The starting design is a 64-residue minibinder that lays two helices against a STAS domain-containing protein from Streptomyces. All structures and binding effects described here are computed, not measured.

Target sequence: MSVEAEVTVTVVDDVRIVRVAGDYDAEGAETLAHALALPAETGTSGTVVDLAKVTFADSSFLHTLLAAQYRHQTSGIPLVLAEVTPVLQRLLELTDVARAFTVAQTVPTATETVHARKSSTRRQ

Starting binder: MFSKEELAQMLFVLREIIKMLEEMLKNGNPEESEIIKKFLEKIKKNYKEVKEEYLKVVEEEINQ

Computed backbone of the complex, before any changes:
Amino acid sequence: MSVEAEVTVTVVDDVRIVRVAGDYDAEGAETLAHALALPAETGTSGTVVDLAKVTFADSSFLHTLLAAQYRHQTSGIPLVLAEVTPVLQRLLELTDVARAFTVAQTVPTATETVHARKSSTRRQ
Amino acid sequence: MFSKEELAQMLFVLREIIKMLEEMLKNGNPEESEIIKKFLEKIKKNYKEVKEEYLKVVEEEINQ
Repeated sequence: MSVEAEVTVTVVDDVRIVRVAGDYDAEGAETLAHALALPAETGTSGTVVDLAKVTFADSSFLHTLLAAQYRHQTSGIPLVLAEVTPVLQRLLELTDVARAFTVAQTVPTATETVHARKSSTRRQ
Repeated sequence: MFSKEELAQMLFVLREIIKMLEEMLKNGNPEESEIIKKFLEKIKKNYKEVKEEYLKVVEEEINQ
């Protein structure tokens, strides 16, 4: 039974939680890109991408995450990856893109990381 | 530490990137070619390392 790509967005404590589930090809990557392209319409503290339920990812998935990271970075909005599987972590390393991302083990920790980054910029 | 299936997924993604970079070399301008060739060499090296891991896991499954 294949798992279709599914992206959901919730807001918790002014942080946008983008949950990513299923198998990702180019069509699923576009759905994810659309979900990640709306940080200004919901919370402004930052975005957490919950990757716990991703079962398959291709190069277009990686590109979508990179594009979203770039867009968040240039907008001054933190983006944190949560629940990164060992396979996806290894893929990020093998493709030389791991250092572009902030990674947290869990969604709650990622949310705290978003808030810490927002507080850090204020204190300067 | 990674299963045969997990390593196969890594090989699939790396193969996709290799194909993309090789296509870019065919159609790209000369100034970009050196950067693309260096990155392609790195990705091909990583592919070989993952392939070696994959083959070791397959061999261990056969010997169990």

The binder's first helix runs past target Phe56, Asp58 and Ser59, and sets Met10 against target Val87, Arg90, Leu91 and Leu94. Its second helix covers target Leu94, Thr95 and Asp96. Each candidate makes changes to the template, the best binder so far, and is compared with it.

Q: Binder Leu14 rests on target Leu94, while Glu16 hydrogen-bonds to the target's Ser59 backbone near the like-charged Asp58. Are Leu14Gln and Glu16Ala together harmful or helpful?

A: Very harmful, the prediction says. No reliable bound arrangement emerges. Making a hydrophobic contact polar and removing a hydrogen bond may outweigh any relief of charge repulsion.

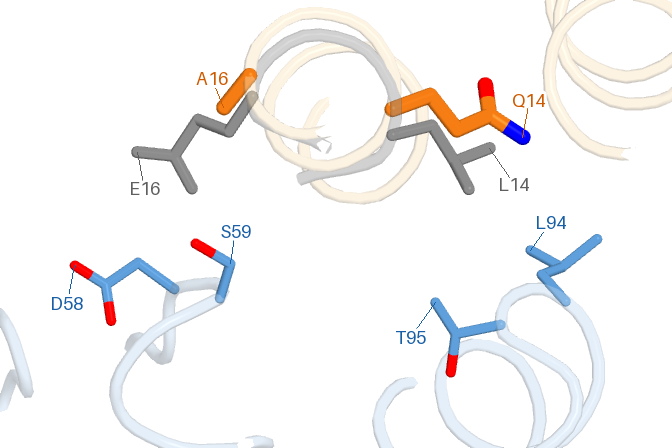
Glu16Ala and Leu14Gln overlaid on the template's pose near target Asp58, Ser59 and Leu94, with old side chains gray, new ones orange and target residues blue. These views use one predicted model apiece and draw its polar contacts as dashes; a bond that most other predictions lack is treated as absent in the text.

Q: Glu16 lies by target Asp58 and Ser59, and Ile43 touches target Thr95. Which way does binding move with Glu16Gln and Ile43Leu?

A: Upward: predicted binding improves, and this becomes the template. Gln16 keeps the backbone hydrogen bond, adds another to Ser59 and packs against it, as Ile17 now does too. Leu43 still touches Thr95. A neutral amide plausibly keeps the bonding without repelling Asp58, though the two changes are not tested apart.

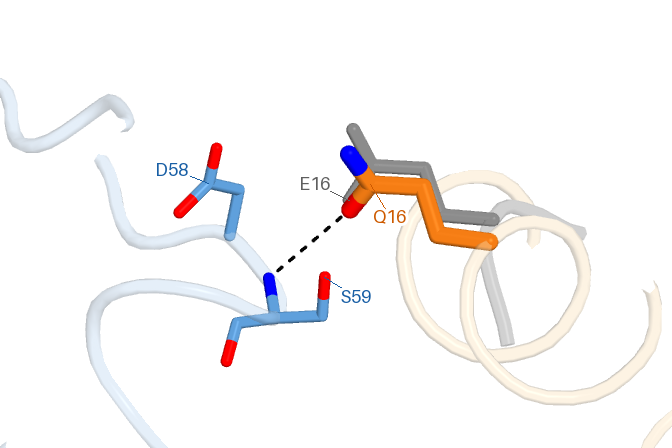
Glu16Gln beside target Asp58 and Ser59.

Q: Leu14 contacts target Leu94, and Lys42 forms a salt bridge with target Asp96. How is the favourability of binding affected by Leu14Phe and Lys42Arg?

A: It drops sharply in the model, which finds no dependable pose. Arginine keeps the positive charge, so crowding by the phenyl ring is a reasonable, unproven suspect.

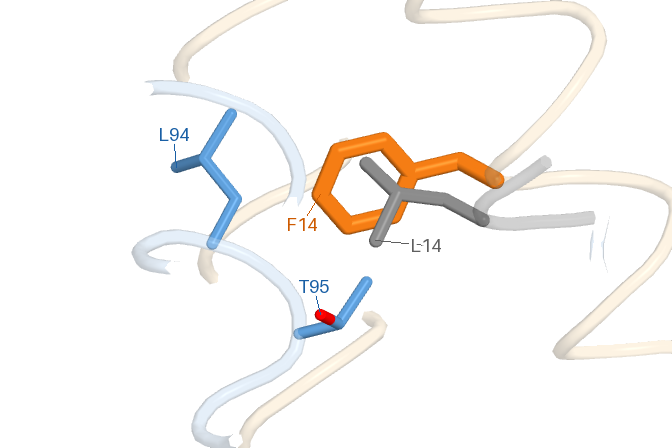
Leu14Phe near target Leu94 and Thr95.

Q: Ile17 touches target Ser59 and Thr95, and Asn46 both packs against target Leu94 and hydrogen-bonds to its backbone. Do Ile17Val and Asn46His harm or help?

A: They are predicted to do considerable harm. Val17 makes no lasting contact, His46 keeps the packing but loses the hydrogen bond, and Lys42 stops packing against Asp96. Valine seems too short, and histidine poorly shaped to replace the amide.

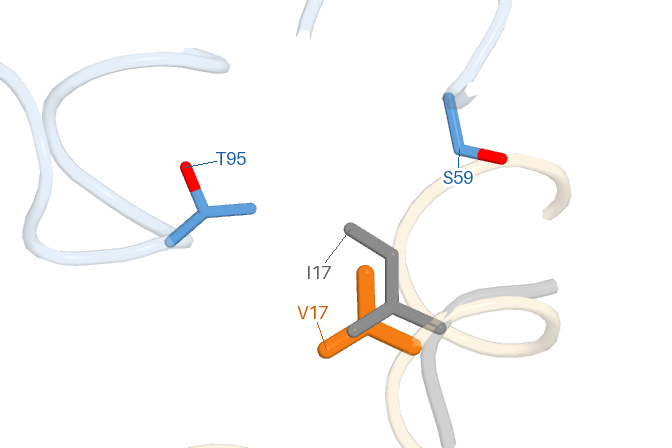
Ile17Val near target Ser59 and Thr95.

Q: Phe2, in a binder loop, lies on target Pro86, Val87 and Arg90. Gln9 touches target Phe56 and, in this template, hydrogen-bonds to the Ala57 backbone. In which direction do Phe2Leu and Gln9Phe shift binding?

A: Steeply downward, by prediction, leaving the binder's placement uncertain. Leucine offers less flat surface than the ring it replaces, and phenylalanine cannot make glutamine's hydrogen bond; either could matter.

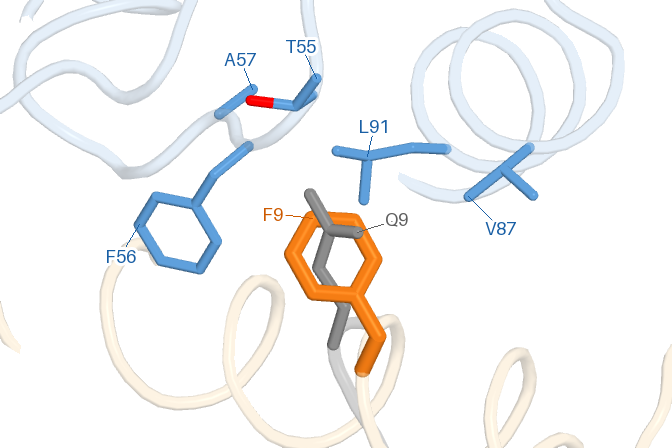
Gln9Phe among target Phe56, Ala57, Val87 and Leu91.

Q: Glu6 packs against target Val87, and Gln16 hydrogen-bonds to target Ser59. What do Glu6Ile and Gln16Leu do to the favourability of binding?

A: Computed favourability falls a long way, and no clear pose remains. Leucine cannot supply the hydrogen bonds to Ser59, a likely cost, while the share due to Ile6 is unknown.

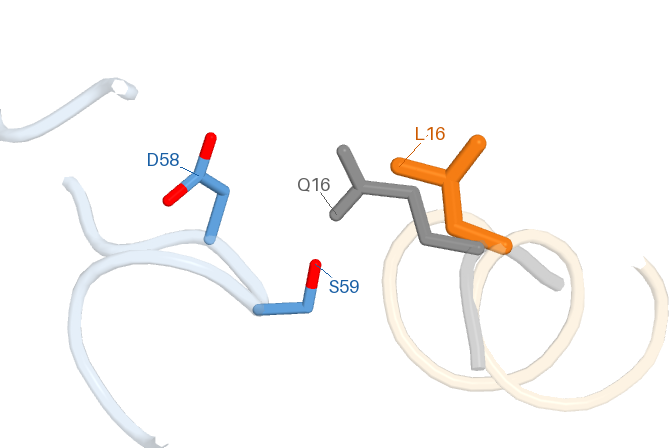
Gln16Leu overlaid on the template's pose beside target Asp58 and Ser59.

Q: Glu6 and Leu14 touch target Val87 and Leu94, respectively. Is Glu6Gln with Leu14Phe harmful or helpful?

A: Strongly harmful, apparently: the model cannot place the binder with confidence. Leu14Phe has now fared badly with two different, fairly conservative partners, strengthening the inference that a ring fits poorly here.

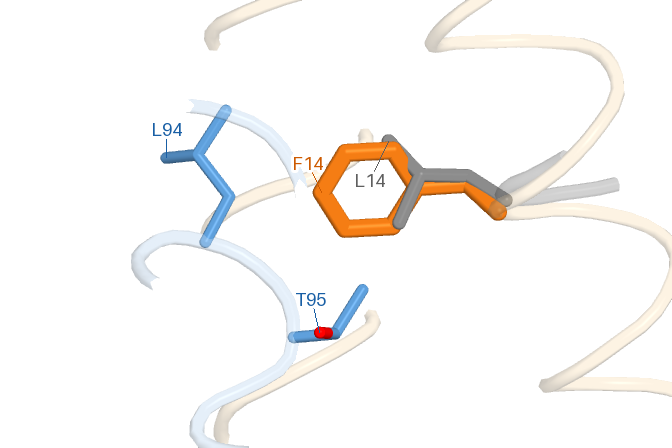
Leu14Phe beside target Leu94 and Thr95.

Q: In the template, Phe39 rests on target Thr95, while Glu49 has no regular contact. Which way does binding go with Phe39Arg and Glu49Ile?

A: Upward: binding is predicted to improve, and both changes enter the template. Arg39 hydrogen-bonds to the Thr95 backbone, Ile49 just grazes target Arg90, and binder Glu53 gains a salt bridge with Arg90. Arginine's long donor side chain suits a backbone carbonyl, and removing Glu49 may leave Arg90 free to pair with Glu53. Either change could be responsible.

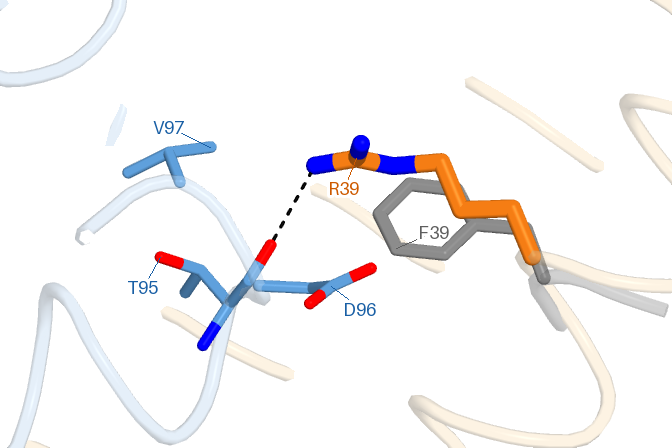
Phe39Arg near target Thr95, Asp96 and Val97.

Q: Gln9 meets target Phe56 and Ala57, and Val13 sits against target Asp58 and Leu91. How does the favourability of binding respond to Gln9Leu and Val13Ala?

A: It is predicted to plunge, with no trustworthy complex. Leucine gives up the backbone hydrogen bond, and alanine probably leaves a gap over Leu91.

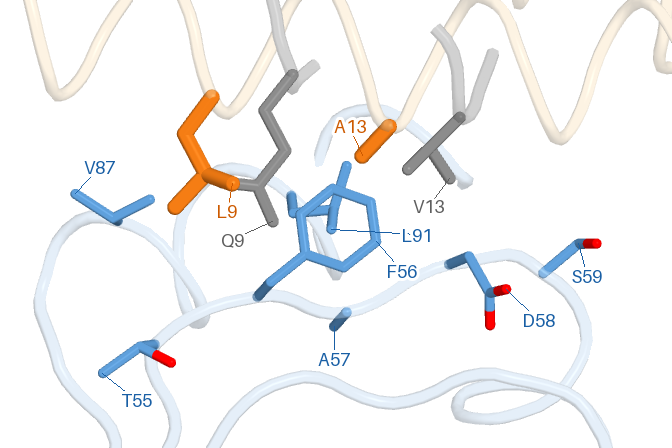
Val13Ala and Gln9Leu near target Phe56, Ala57, Asp58 and Leu91.

Q: Ile17 contacts target Ser59 and Thr95, and Arg39 bonds to the Thr95 backbone. Are Ile17Tyr and Arg39Phe harmful or helpful?

A: Very harmful, as modelled. Tyr17 touches the same two residues, Phe39 trades the hydrogen bond for packing, and the bridge from Glu53 to target Arg90 disappears. Those lost polar links may contribute, but the contacts do not reveal whether tyrosine's bulk also costs anything.

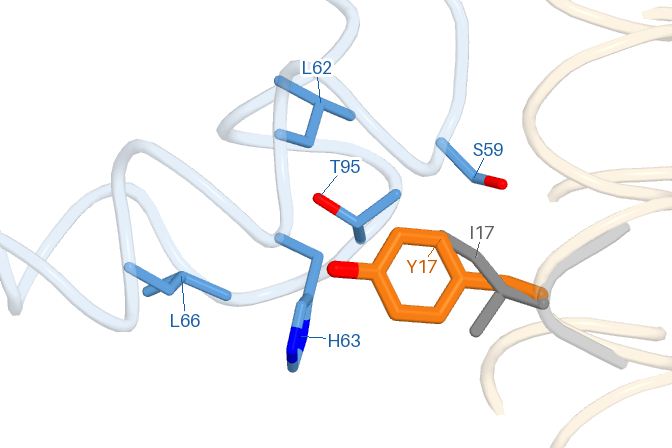
Ile17Tyr among target Ser59, Leu62, His63, Leu66 and Thr95.

Q: Gln16 and Arg39 hydrogen-bond to target Ser59 and Thr95, respectively. In which direction do Gln16Val and Arg39Glu move binding?

A: Downward: predicted binding deteriorates greatly, without a settled pose. Neither new side chain can donate a hydrogen bond, and Glu39 may also be repelled by target Asp96.

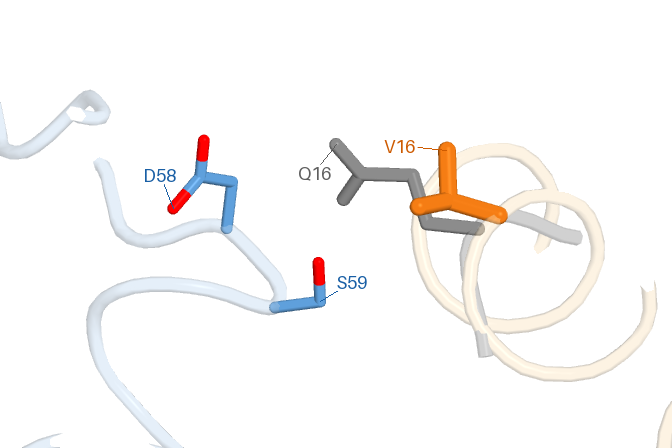
Gln16Val overlaid on the template's pose near target Asp58 and Ser59.

Q: Phe2 covers target Pro86, Val87 and Arg90, and Leu43 touches target Thr95. How is the favourability of binding affected by Phe2Trp and Leu43Ser?

A: It goes far down in the calculation, and the docking becomes uncertain. Tryptophan may be oversized for its patch, and serine too small and polar to cover Thr95.

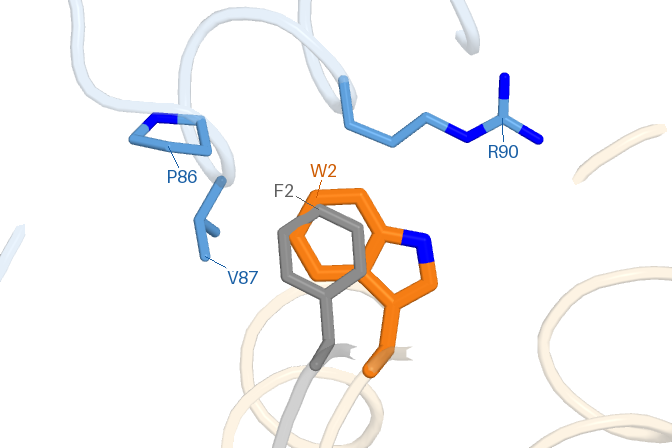
Phe2Trp by target Pro86, Val87 and Arg90.

Q: Lys42 pairs with target Asp96, next to Leu43 on target Thr95. Do Lys42Glu and Leu43Phe harm or help?

A: The prediction is severe harm, with no convincing placement. Reversing the charge would turn a salt bridge into repulsion, and the larger ring at 43 may add crowding.

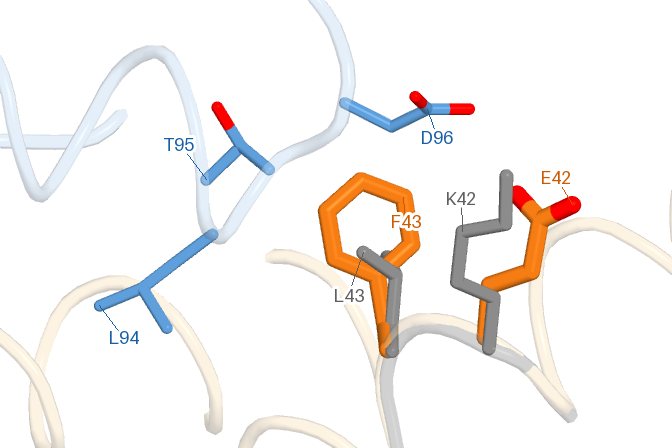
Leu43Phe and Lys42Glu overlaid on the template's pose near target Leu94, Thr95 and Asp96.

Q: Gln9 contacts target Phe56 and Ala57, and Met10 spans target Val87, Arg90, Leu91 and Leu94. Which way do Gln9Met and Met10Ala take binding?

A: Far downward, according to the model, which yields no firm pose. Alanine would leave the middle of the hydrophobic patch unfilled, and Met9 cannot replace the amide's hydrogen bond.

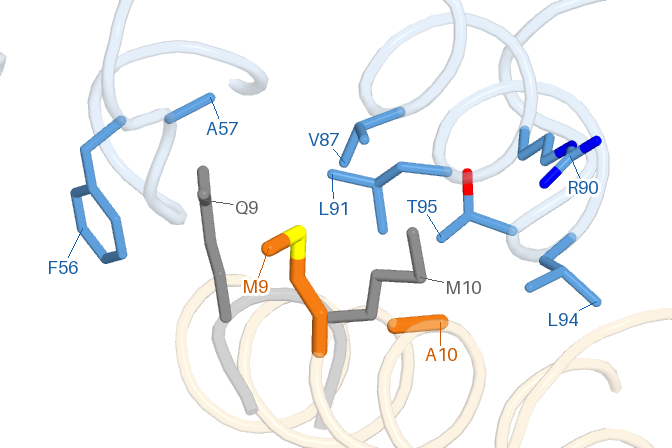
Met10Ala and Gln9Met near target Phe56, Ala57, Val87, Arg90, Leu91 and Leu94.

Q: Phe2 lies on target Pro86, Val87 and Arg90, and Gln9 reaches target Phe56 and Ala57. What happens to the favourability of binding with Phe2Tyr and Gln9Phe?

A: It is computed to fall steeply. Tyr2 loses Pro86. Phe9 packs against Phe56, Ala57, Val87 and Leu91 but makes no hydrogen bond. Binder Phe12 gains target Asp58, while Met10 loses Leu91 and Ile17 loses Ser59. The new ring may win its contacts by displacing useful ones.

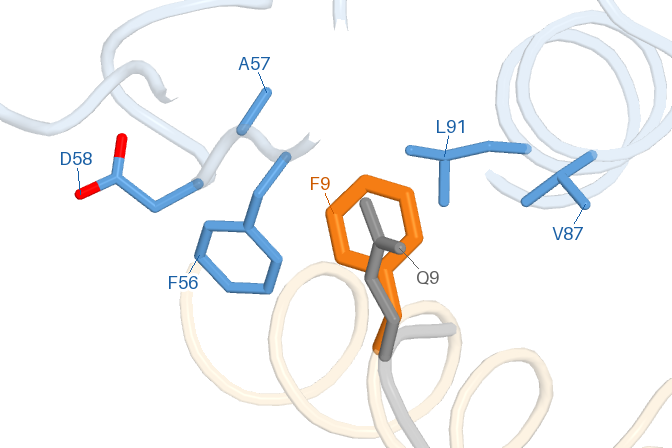
Gln9Phe among target Phe56, Ala57, Asp58, Val87 and Leu91.

Q: Met10 fills the patch around target Leu91, and Phe12 leans on target Phe56. Are Met10His and Phe12Met harmful or helpful?

A: Highly harmful, it is predicted, and the bound position is unresolved. Histidine is stiffer and more polar than methionine, so probably suits the patch badly, while Met12 gives up a ring-to-ring contact.

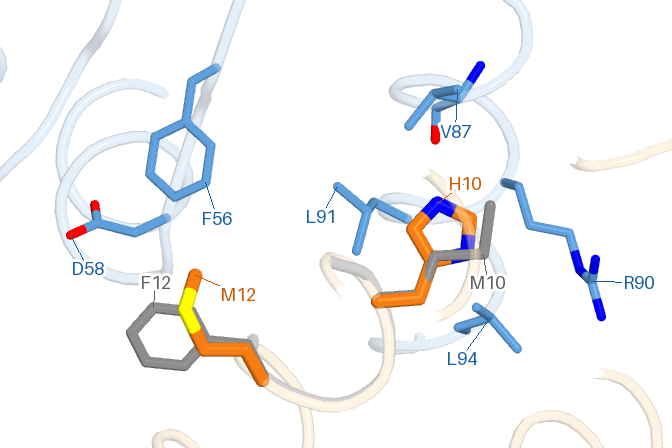
Met10His and Phe12Met overlaid on the template's pose near target Phe56, Val87, Arg90, Leu91 and Leu94.

Q: Val13 touches target Asp58 and Leu91, and Gln16 bonds to target Ser59. In which direction does binding move with Val13Leu and Gln16Tyr?

A: Downward: expected binding weakens greatly, and no credible pose appears. Both side chains grow, perhaps holding the helix off the target, and tyrosine is unlikely to reproduce glutamine's bonding geometry.

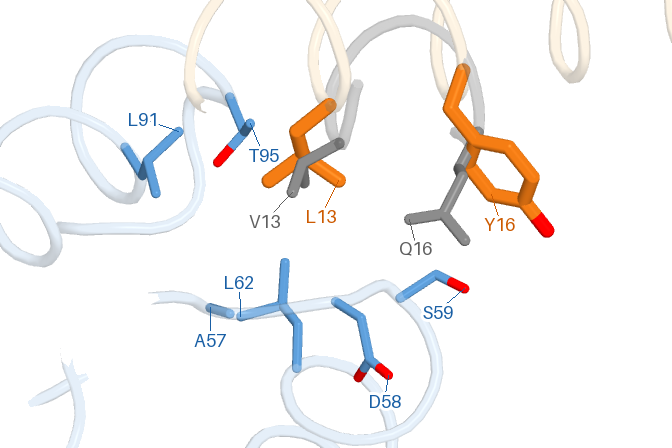
Val13Leu and Gln16Tyr near target Asp58, Ser59, Leu62 and Leu91.

Q: Phe2 rests on target Pro86, Val87 and Arg90, and Leu43 on target Thr95. How is the favourability of binding affected by Phe2Ile and Leu43Asp?

A: Predicted favourability drops heavily, with no assured placement. Isoleucine lacks the flat ring, and aspartate would put a negative charge in a packed position near target Asp96.

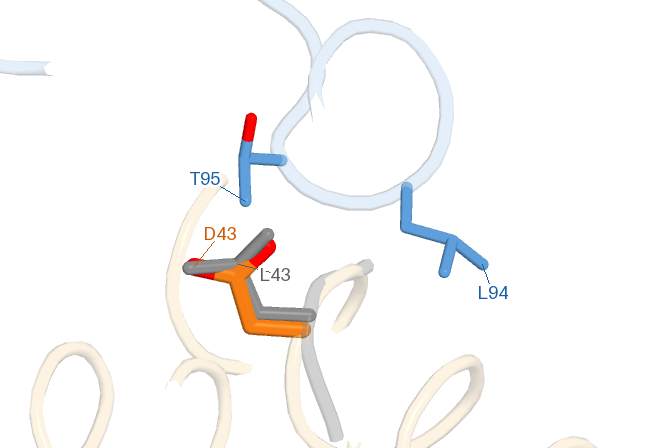
Leu43Asp overlaid on the template's pose near target Leu94 and Thr95.

The best design overall carries Glu16Gln, Ile43Leu, Phe39Arg and Glu49Ile. It is predicted to bind better than the start, with a confidently modelled interface.

Final binder: MFSKEELAQMLFVLRQIIKMLEEMLKNGNPEESEIIKKRLEKLKKNYKIVKEEYLKVVEEEINQ

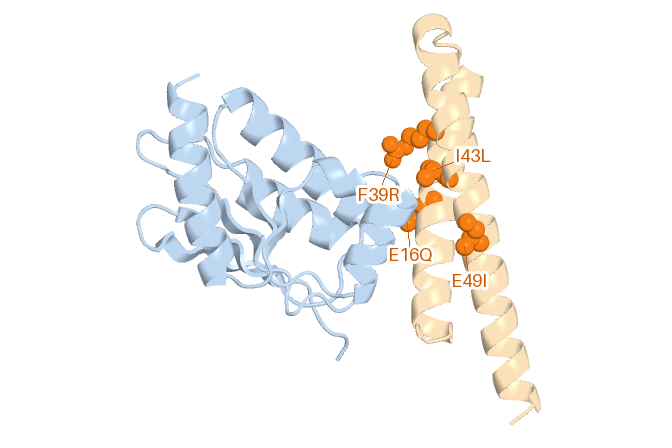
The final complex, with the target pale blue, the binder pale orange and side chains that differ from the start as orange spheres.

Because the changes come in pairs, preferences at single positions remain inferences. The predictions favor a closely fitted hydrophobic core: binder Met10, Val13 and Leu14 over target Leu91 and Leu94, Ile17 and Leu43 on target Thr95, and the rings of Phe2 and Phe12 against target Val87 and Phe56.

Around that core they favor polar partners for the target's backbone: Gln9 for Ala57, neutral Gln16 for Ser59, Asn46 for Leu94 and Arg39 for Thr95. Opposite charges complete the rim, with binder Lys42 at target Asp96 and binder Glu53 at target Arg90. They disfavor shrinking or enlarging the core side chains, replacing hydrogen-bonding groups with hydrophobic ones, and placing acidic residues near target Asp58 or Asp96.